# Residue replacements in an antibody Fv against ribonuclease VapC

The antibody Fv covers a patch of ribonuclease VapC, from Pseudomonadota, formed by helices and their adjoining loops. The surface mixes hydrophobic side chains, many of them leucines, with acidic and basic ones.

Target sequence: MTFVPDASIAAAWVLPDEDAPLADSALDRLGAETAKVPNVFWHELRNLLLTAQRRGRIDQRHADASIARLRLLPIMCPGETDDLQVMSLARSHQLTAYDASYLALAIREGCALVSLDRRLTGSAAAEGVPAFS

Starting Fv: VH: DVKLVESGGGLVKPGGSLKLSCAASGFTFSKYRMSWVRQTPEKRLEWVAIIRVSPSNKYYSDSVKGRFTISRDNAKNTLYLQMSSLKSEDTAMYYCTRMGKGKLPFWGPEYWGQGTSVTVSS VL: DIQMTQSPASLSASVGETVTITCRASGNIYLFVAWYQQKQGKSPQLLVYNGDNLADGVPSRFSGSGSGTQYSLKINSLQPEDFGSYYCQHGNFRIMTFGGGTKLEIK

This is the structural model for those sequences.
Amino acid sequence: MTFVPDASIAAAWVLPDEDAPLADSALDRLGAETAKVPNVFWHELRNLLLTAQRRGRIDQRHADASIARLRLLPIMCPGETDDLQVMSLARSHQLTAYDASYLALAIREGCALVSLDRRLTGSAAAEGVPAFS
Amino acid sequence: DVKLVESGGGLVKPGGSLKLSCAASGFTFSKYRMSWVRQTPEKRLEWVAIIRVSPSNKYYSDSVKGRFTISRDNAKNTLYLQMSSLKSEDTAMYYCTRMGKGKLPFWGPEYWGQGTSVTVSS
Amino acid sequence: DIQMTQSPASLSASVGETVTITCRASGNIYLFVAWYQQKQGKSPQLLVYNGDNLADGVPSRFSGSGSGTQYSLKINSLQPEDFGSYYCQHGNFRIMTFGGGTKLEIK
């Protein structure tokens, strides 16, 4: 089986001051299951880590190590989602194009979207995306 | 107190089989990844197998893949290692371990049992 | 797969001395290192995880350090109860590998 985590889930794996049982469950499922992400995932994650560093939550050594740790995980990027689908989902659910990219991928792959953002998970439920369990 | 008690070790001939058990107590067993680690007579530590919270999610070292099966019974708080096609190089002390759970992933044993001895000899 | 090379294989030191045990990885392991102590006749016990975090109840005379491919365990002011073997360990979501061990003997 596979699932689509967003950057908020991956941030909870590496940031020391974030506690998210949903993210822990997603991490535990990797290995037998592959995570799939849109290209924007890695861009968002790098930005989150740099922002955390600038705010003093982590230092440079931790930020660099966090990227490397995440690259050891079976997180696949299967290529770009359909622009028209992304734009349609963004309009229908009042999502950013970034969030709509995660939703479009979850729909395409027929698998659960895992996120700490309730608007994004609510949009996934409205589209009939399977619940992560 | 976290407690892990291994059993089922013994003397077995090459090509034989054994099933190891590990009784767990003092924690919510179903919420932790578990592993088997063995220590050779030369005192080297070798990873054998890992089972995650989902019992179907299993990993094996190359030296045992295809011969050993790790499993867990969450209702009985018990970890298992089914060993088959045993070889002399499988002779070791076998430790049941509870893997770490922290916020930054720690992929290693946090708690160890006392071990059960397996000797493969003609 | 990452291989861990631990040195020295054995070490003799006196009570009160400071000792350092080194572990080298075959590739960058980004702080995914733990250290274990095994006293004679006992199972291993966690000392340090994620490179430099002390496990609960471990005395502050123990410290881990390093980056990239080179990691160390330092024991300040060696005590009689510190005798035994020490192992480094690297792991990720599906594999674990251990260093060859260091036997620490008091002189």
């Amino acid at each position: 089986m596979t699932f689509v985590p967003d950057a908020s889930i991956a941030a909870a794996w590496v940031l020391p001051d974030e506690d998210a049982p949903l993210a822990d469950s997603a991490l535990d499922r990797l290995g037998a299951e592959t995570a799939k992400v849109p290209n924007v995932f890695w861009h968002e994650l790098r930005n989150l880590l740099l922002t955390a560093q600038r705010r003093g939550r982590i230092d440079q050594r931790h930020a660099d190590a966090s990227i490397a740790r995440l690259r050891l995980l079976p997180i696949m990027c299967p290529g770009e989602t359909d622009d028209l689908q992304v734009m349609s989902l963004a309009r229908s659910h009042q999502l950013t194009a970034y969030d709509a990219s995660y939703l479009a991928l979850a729909i395409r792959e027929g698998c659960a979207l895992v996120s700490l953002d309730r608007r994004l998970t609510g949009s996934a439920a409205a589209e009939g995306v399977p619940a992560f369990s | 107190d976290v407690k892990l008690v291994e059993s089922g070790g013994g003397l077995v001939k090459p090509g034989g089989s054994l099933k190891l058990s590990c009784a767990a107590s003092g924690f919510t067993f179903s919420k932790y990844r578990m592993s088997w680690v063995r220590q050779t007579p030369e005192k080297r530590l070798e990873w054998v197998a890992i089972i995650r919270v989902s019992p179907s999610n299993k990993y094996y070292s190359d030296s045992v893949k295809g011969r050993f099966t790790i499993s867990r019974d969450n209702a009985k708080n018990t970890l298992y290692l089914q060993m088959s096609s045993l070889k002399s190089e499988d002779t070791a002390m076998y430790y049941c371990t509870r893997m770490g759970k922290g916020k930054l992933p720690f992929w290693g044993p946090e708690y160890w049992g006392q071990g059960t001895s397996v000797t493969v000899s003609s | 797969d990452i291989q861990m090379t631990q040195s020295p294989a054995s070490l003799s030191a006196s009570v009160g001395e400071t000792v350092t045990i080194t572990c080298r990885a075959s590739g960058n392991i980004y702080l995914f290192v733990a250290w274990y102590q095994q006293k004679q006749g006992k199972s291993p016990q966690l000392l340090v995880y994620n490179g430099d975090n002390l496990a609960d109840g471990v005395p502050s005379r123990f410290s881990g350090s390093g980056s990239g491919t080179q990691y160390s365990l330092k024991i300040n002011s060696l005590q009689p109860e510190d005798f035994g073997s020490y192992y480094c360990q690297h792991g990720n979501f599906r594999i674990m590998t251990f260093g060859g061990g260091t036997k620490l003997e008091i002189k």

All structures and binding effects here are computed, and however plausible, none has been measured. Numbering is sequential along each chain. Binder residues are marked VH or VL, and unmarked residues belong to VapC. Each round is compared with the parent sequence, the best design up to that point.

## Round 1: VH K103E

VH Lys103, in CDR-H3, lightly brushes Ala12, Trp13, Pro16 and Glu18. With glutamate in its place, predicted binding is reduced, and the lysine stays. The variant cannot be placed reliably on the target. Repulsion from nearby Glu18 and Asp19 is one possible cause.

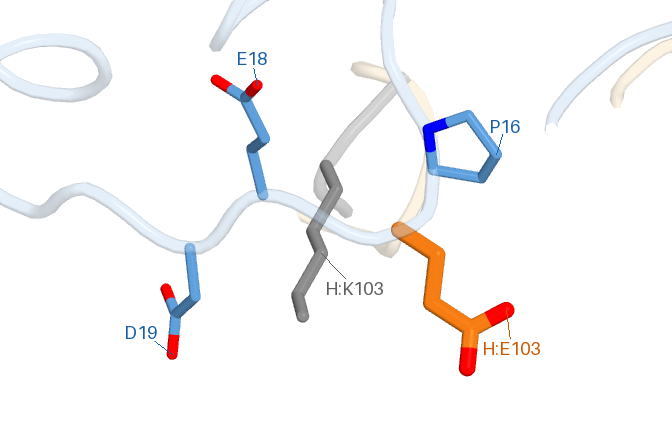
VH K103E overlaid on the parent's pose near Pro16, Glu18 and Asp19, with the old side chain gray, the new one orange and target residues blue. Throughout, dashed lines are the polar contacts of just the one model drawn; a bond that most other predictions lack is treated as absent in the text.

## Round 2: VL N92S

Serine replaces VL Asn92, a CDR-L3 residue with no consistent target contact. Predicted binding is reduced, so the parent sequence stands. The variant's binding position is uncertain, and the contacts do not explain the loss.

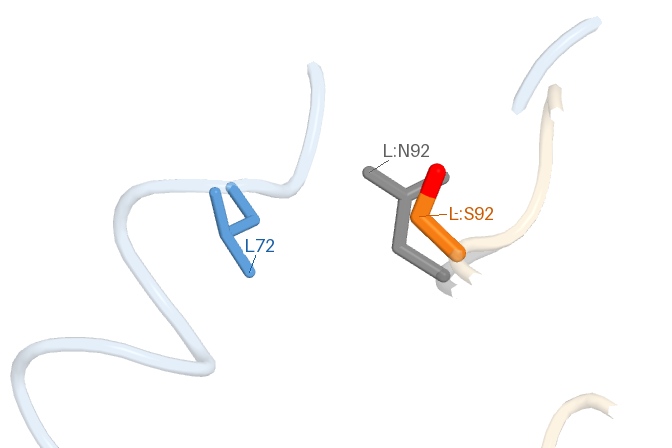
VL N92S overlaid on the parent's pose, with Leu72.

## Round 3: VH S54G

VH Ser54 in CDR-H2 only grazes Asp28. Changing it to glycine reduces predicted binding, and serine is retained. No dependable model of the complex emerges. Glycine allows more backbone freedom, which may loosen the loop facing Asp28.

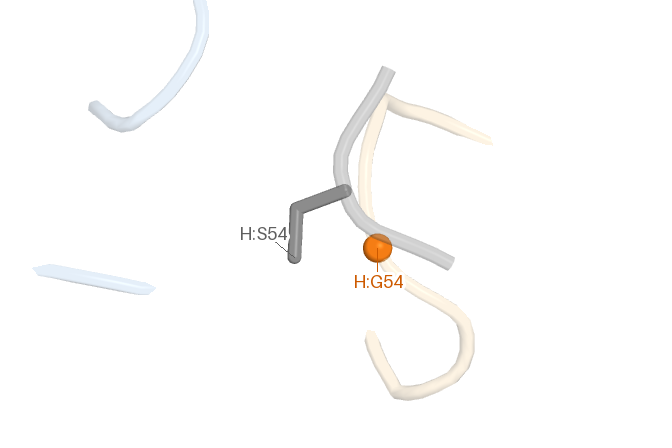
VH S54G, with no target residue near enough to draw.

## Round 4: VL F32S

The ring of VL Phe32, in CDR-L1, rests against Arg69 and Leu72. Serine here improves predicted binding and enters the parent sequence.

The serine hardly reaches Arg69, but contacts appear elsewhere. VH Lys103 hydrogen-bonds to the Ala12 backbone, the VH Pro105 backbone bonds to Arg69, and VL Tyr30 packs against that arginine. Removing the rigid ring may let the surrounding loops settle closer.

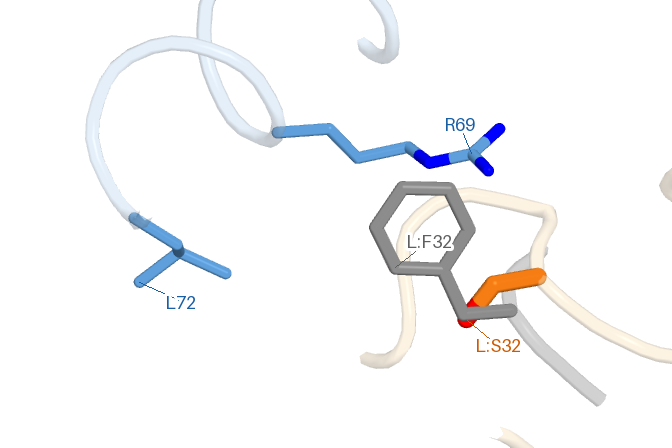
VL F32S beside Arg69 and Leu72.

## Round 5: VL S32M

The new VL Ser32, in marginal contact with Arg69, becomes methionine. Predicted binding is improved again, and methionine is carried forward.

VL Met32 lies against Arg69, and VH Leu104 gains packing with Leu27. Around Arg69, VH Leu104 and VH Pro105 lose backbone hydrogen bonds, the proline gains packing, and VL Tyr30 trades packing for a backbone bond. A flexible hydrophobic chain probably fills space that serine leaves empty, without the crowding of phenylalanine.

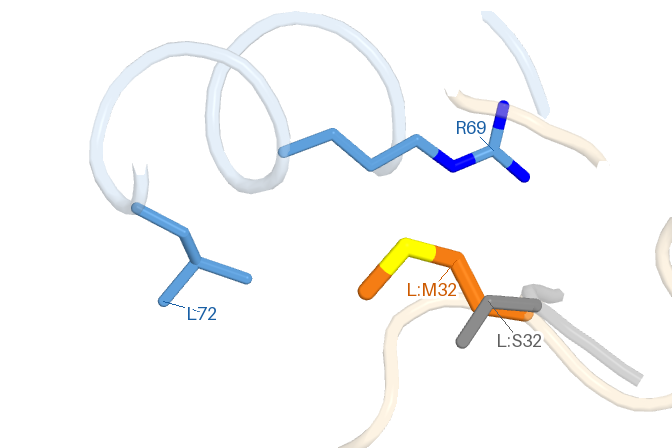
VL S32M beside Arg69 and Leu72.

## Round 6: VH L104V and VL F93R

VH Leu104 in CDR-H3 nestles among Trp13, Val14, Leu27, Arg69, Leu70 and Leu73, and its backbone hydrogen-bonds to that of Trp13. VL Phe93 in CDR-L3 covers Leu30, Gly31, Leu73 and Pro74. Replacing them with valine and arginine greatly reduces predicted binding, and both replacements are dropped.

Neither new residue holds a stable contact. The Fv shifts, and VH Arg52, VH Ser54 and VH Asn57 lose interactions with Asp28. Valine may be too short for the pocket, and arginine too polar for the neighboring patch, but their effects cannot be separated.

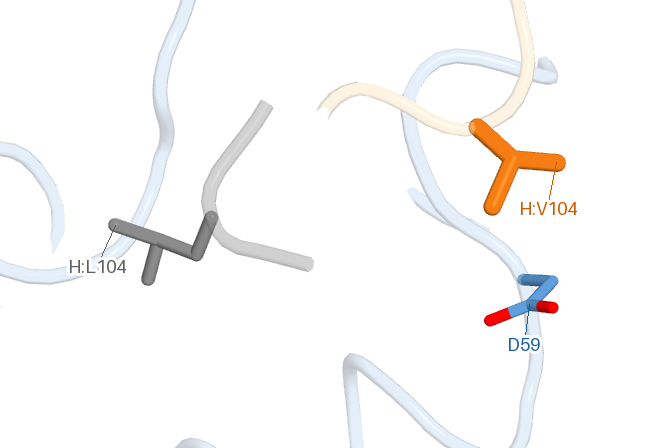
VH L104V, with the parent overlaid on the new pose and Asp59 drawn.

## Round 7: VH Y59T and VH G102D

VH Tyr59 in CDR-H2 skims Leu30, Gly31 and Ala32, while VH Gly102 in CDR-H3 just reaches Asp24 and Leu27. With threonine and aspartate at these positions, predicted binding is reduced. The pair is discarded.

The threonine makes no lasting contact, the aspartate sits close to Asp28, and VH Trp107 loses its packing with Leu27. Charge repulsion is a plausible contributor, although losing the tyrosine may also matter.

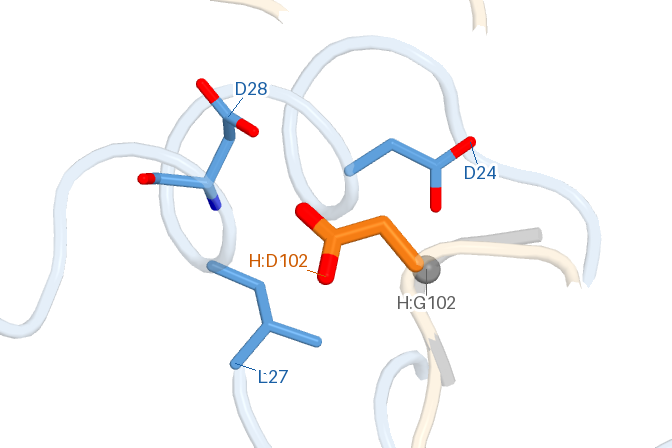
VH G102D near Asp24, Leu27 and Asp28.

## Round 8: VH R52N

VH Arg52 in CDR-H2 leans on Asp28 and hydrogen-bonds to the backbones of Asp28 and Leu30. Asparagine leaves predicted binding essentially unchanged, so arginine remains.

The asparagine preserves the Asp28 interactions, and VH Tyr59 takes over the bond to Leu30, though VL Phe93 loses its packing there. This compensation may explain why the long, charged side chain is dispensable.

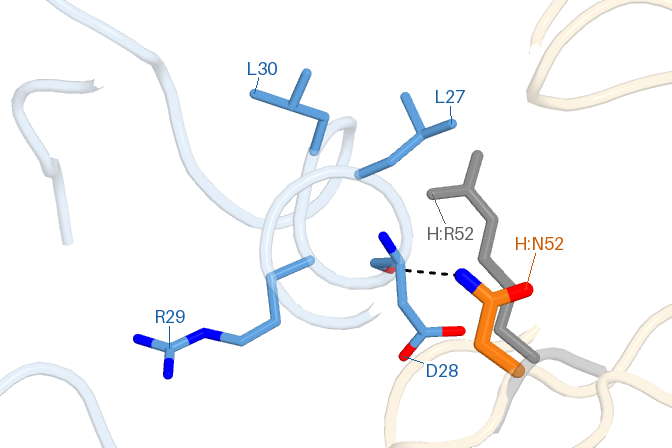
VH R52N with Leu27, Asp28, Arg29 and Leu30.

## Round 9: VH N57R

VH Asn57, also in CDR-H2, hydrogen-bonds to the Asp28 backbone. Predicted binding is sharply reduced when it becomes arginine, and the asparagine is kept.

The arginine packs against Arg29 and Ala32, putting positive charges side by side. VH Arg52 gains a salt bridge to Asp28, but VL Tyr30, VL Asn50 and VL Phe93 lose contacts. Repulsion and the missing backbone bond probably unsettle the wider interface.

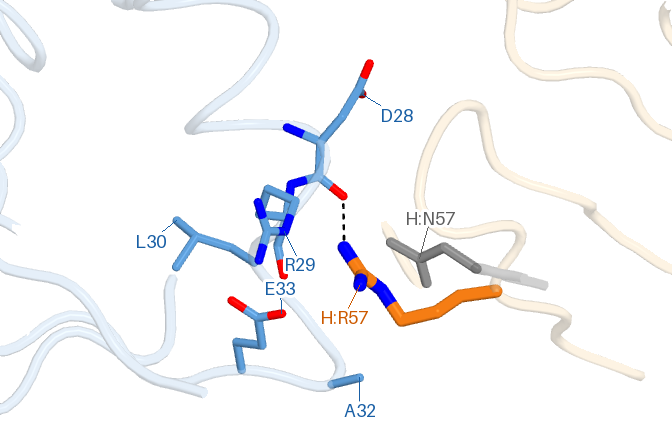
VH N57R with Asp28, Arg29, Leu30, Ala32 and Glu33.

## Round 10: VL D52A

VL Asp52 in CDR-L2 forms a salt bridge with Arg61 and a hydrogen bond with His62. Alanine greatly reduces predicted binding and is not adopted.

Only a faint contact with Arg61 remains. VL Tyr30 also loses packing with Ala65, and VL Leu31 with His62. The carboxylate appears to anchor this side of the Fv, helping to hold CDR-L1 against the helix.

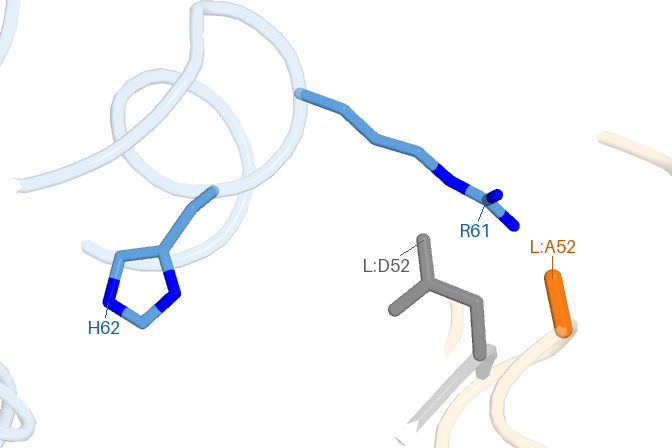
VL D52A facing Arg61 and His62.

## Round 11: VH G102P and VH P105Q

In CDR-H3, VH Gly102 sits at the fringe of Asp24 and Leu27, and VH Pro105 rests on Arg69. They become proline and glutamine, respectively. Predicted binding is improved, and both join the parent sequence.

VH Pro102 packs against Asp24 and Leu27, and VH Gln105 hydrogen-bonds to the Val14 backbone. The backbones of VH Leu104 and VL Leu31 gain bonds to Arg69, while VH Lys103 loses its bond to Leu15. The new proline may stiffen the loop and add uncharged surface as glutamine reaches a polar partner. Neither is tested alone, so the gain belongs to the pair.

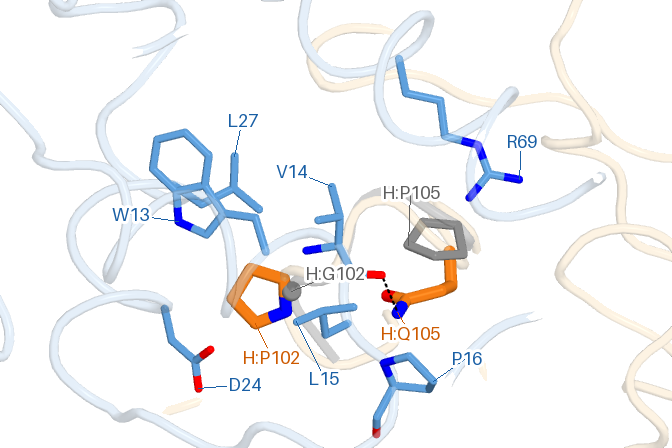
VH G102P and VH P105Q among Trp13, Val14, Leu15, Pro16, Asp24, Leu27 and Arg69.

## Round 12: VH R52Y and VL L31N

Tyrosine replaces VH Arg52, which bonds to the Asp28 and Leu30 backbones. Asparagine replaces VL Leu31, which lies along Arg61, His62 and Ala65 and bonds through its backbone to Arg69. The result is a large reduction in predicted binding, and neither is kept.

The tyrosine retains only packing with Asp28, and the asparagine scarcely meets Arg61 and Arg69. Some contacts form elsewhere, but VH Pro102 leaves Leu27 and VL Tyr30 leaves Ala65. Since VH position 52 tolerates asparagine, the lost leucine packing is a likely cause, though a poorly fitting tyrosine cannot be excluded.

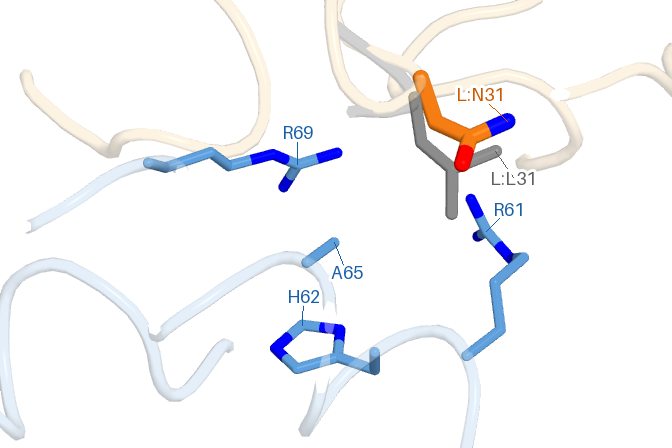
VL L31N with Arg61, His62, Ala65 and Arg69.

## Round 13: VH V53R

VH Val53 in CDR-H2 touches Asp28 and hydrogen-bonds to it through the backbone. Predicted binding is about the same with arginine, so valine stays.

These interactions persist, and VH Lys103 regains its bond to the Leu15 backbone. The arginine forms no salt bridge, and the backbone may matter more here than the side chain.

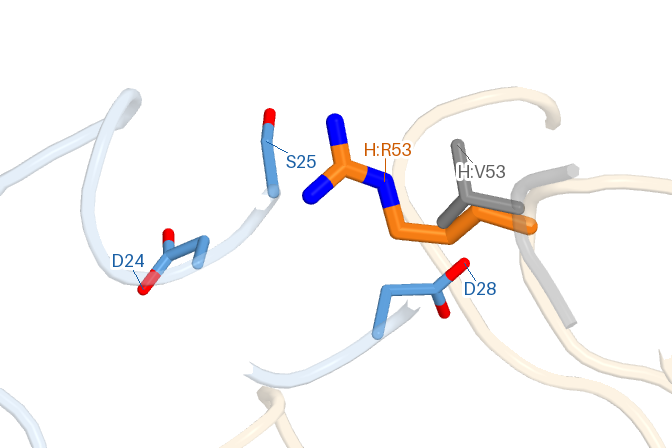
VH V53R near Asp24, Ser25 and Asp28.

## Round 14: VH R52N

Asparagine is now tried alongside the altered CDR-H3, in a parent sequence where VH Arg52 still bonds to the Asp28 and Leu30 backbones. Predicted binding is again practically unchanged, and arginine is retained.

The asparagine holds on to Asp28, but nothing takes over the Leu30 bond this time. That bond therefore seems to contribute little.

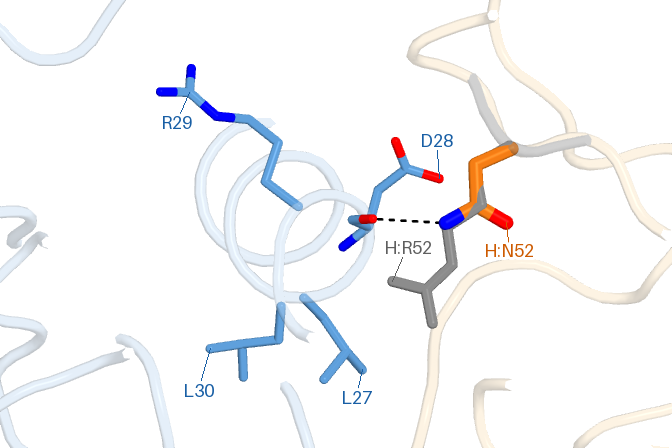
VH R52N beside Leu27, Asp28, Arg29 and Leu30.

## Round 15: VL N50G

VL Asn50 in CDR-L2 hydrogen-bonds to His62 through its backbone and to Arg69 through its side chain. Glycine makes no appreciable difference to predicted binding and is not carried forward.

Those bonds disappear, along with those from VH Leu104 and VL Leu31 to Arg69 and from VH Gln105 to Val14. A new salt bridge between VH Lys101 and Asp19, with a bond from VH Lys103 to Leu15, may offset the losses.

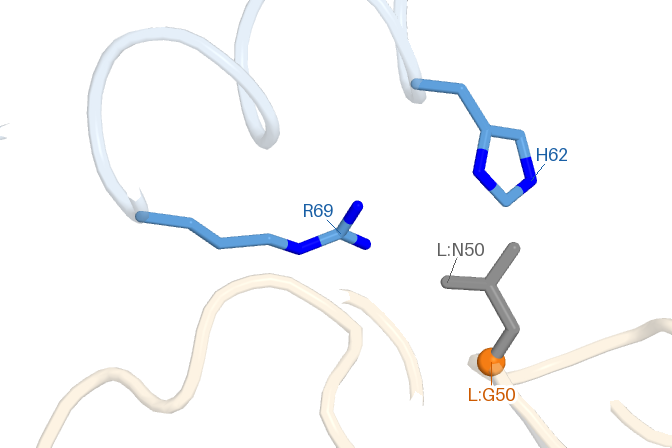
VL N50G with His62 and Arg69.

## Round 16: VH R52V

VH Arg52, with its packing against Asp28 and its bonds to the target backbone, becomes valine. Predicted binding is effectively unchanged, and the parent sequence stands.

Valine keeps only the packing. VH Arg33 forms a salt bridge with Asp28, VH Pro55 meets Arg29 and VH Tyr59 meets Gly31, while VH Val53, VH Pro102 and VH Leu104 lose contacts. Neighboring residues appear able to make up for the arginine.

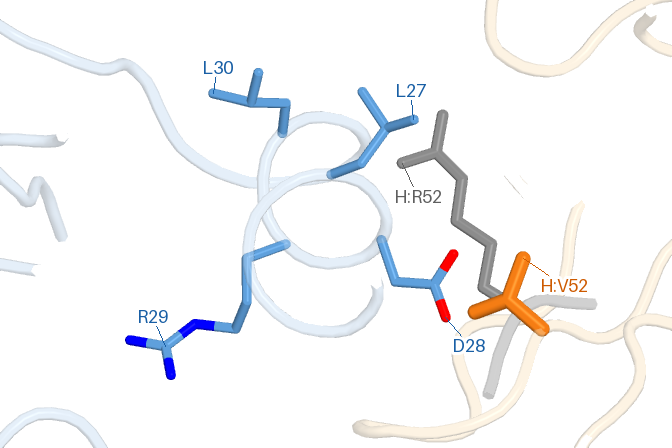
VH R52V with Leu27, Asp28, Arg29 and Leu30.

## Final design: VL F32M, VH G102P and VH P105Q

The best design comes from round 11. Its predicted binding is greatly improved over the start, and its interface is modelled with confidence.

Final Fv: VH: DVKLVESGGGLVKPGGSLKLSCAASGFTFSKYRMSWVRQTPEKRLEWVAIIRVSPSNKYYSDSVKGRFTISRDNAKNTLYLQMSSLKSEDTAMYYCTRMGKPKLQFWGPEYWGQGTSVTVSS VL: DIQMTQSPASLSASVGETVTITCRASGNIYLMVAWYQQKQGKSPQLLVYNGDNLADGVPSRFSGSGSGTQYSLKINSLQPEDFGSYYCQHGNFRIMTFGGGTKLEIK

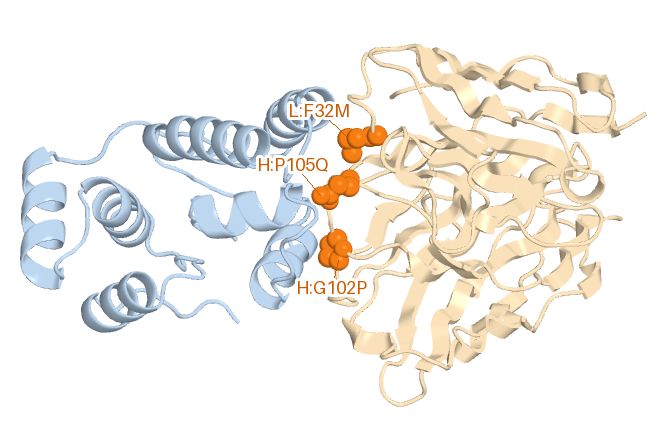
The final complex, with VapC pale blue, the Fv pale orange and side chains that differ from the start as orange spheres.

## What VapC wants from a binder

The predictions favor a hydrophobic center, with leucine at VH 104 among Trp13, Val14, Leu27, Leu70 and Leu73. It is flanked by phenylalanine at VL 93 over Pro74 and leucine at VL 31 against Ala65. They also favor proline at VH 102 together with glutamine at VH 105. All of these preferences rest on paired replacements.

Single replacements point to aspartate at VL 52 opposite Arg61 and His62, asparagine at VH 57 for the Asp28 backbone, lysine over glutamate at VH 103, and flexible methionine at VL 32 against Arg69. VH Ser54 and VL Asn92 are worth keeping despite their sparse initial contacts, whereas VH 52, VH 53 and VL 50 tolerate the single replacements tried.

The models argue against shrinking the central hydrophobic side chains or making them polar, and against removing the Arg61 salt bridge. They also disfavor like charges, whether acids near Glu18 or Asp28 or arginine beside Arg29.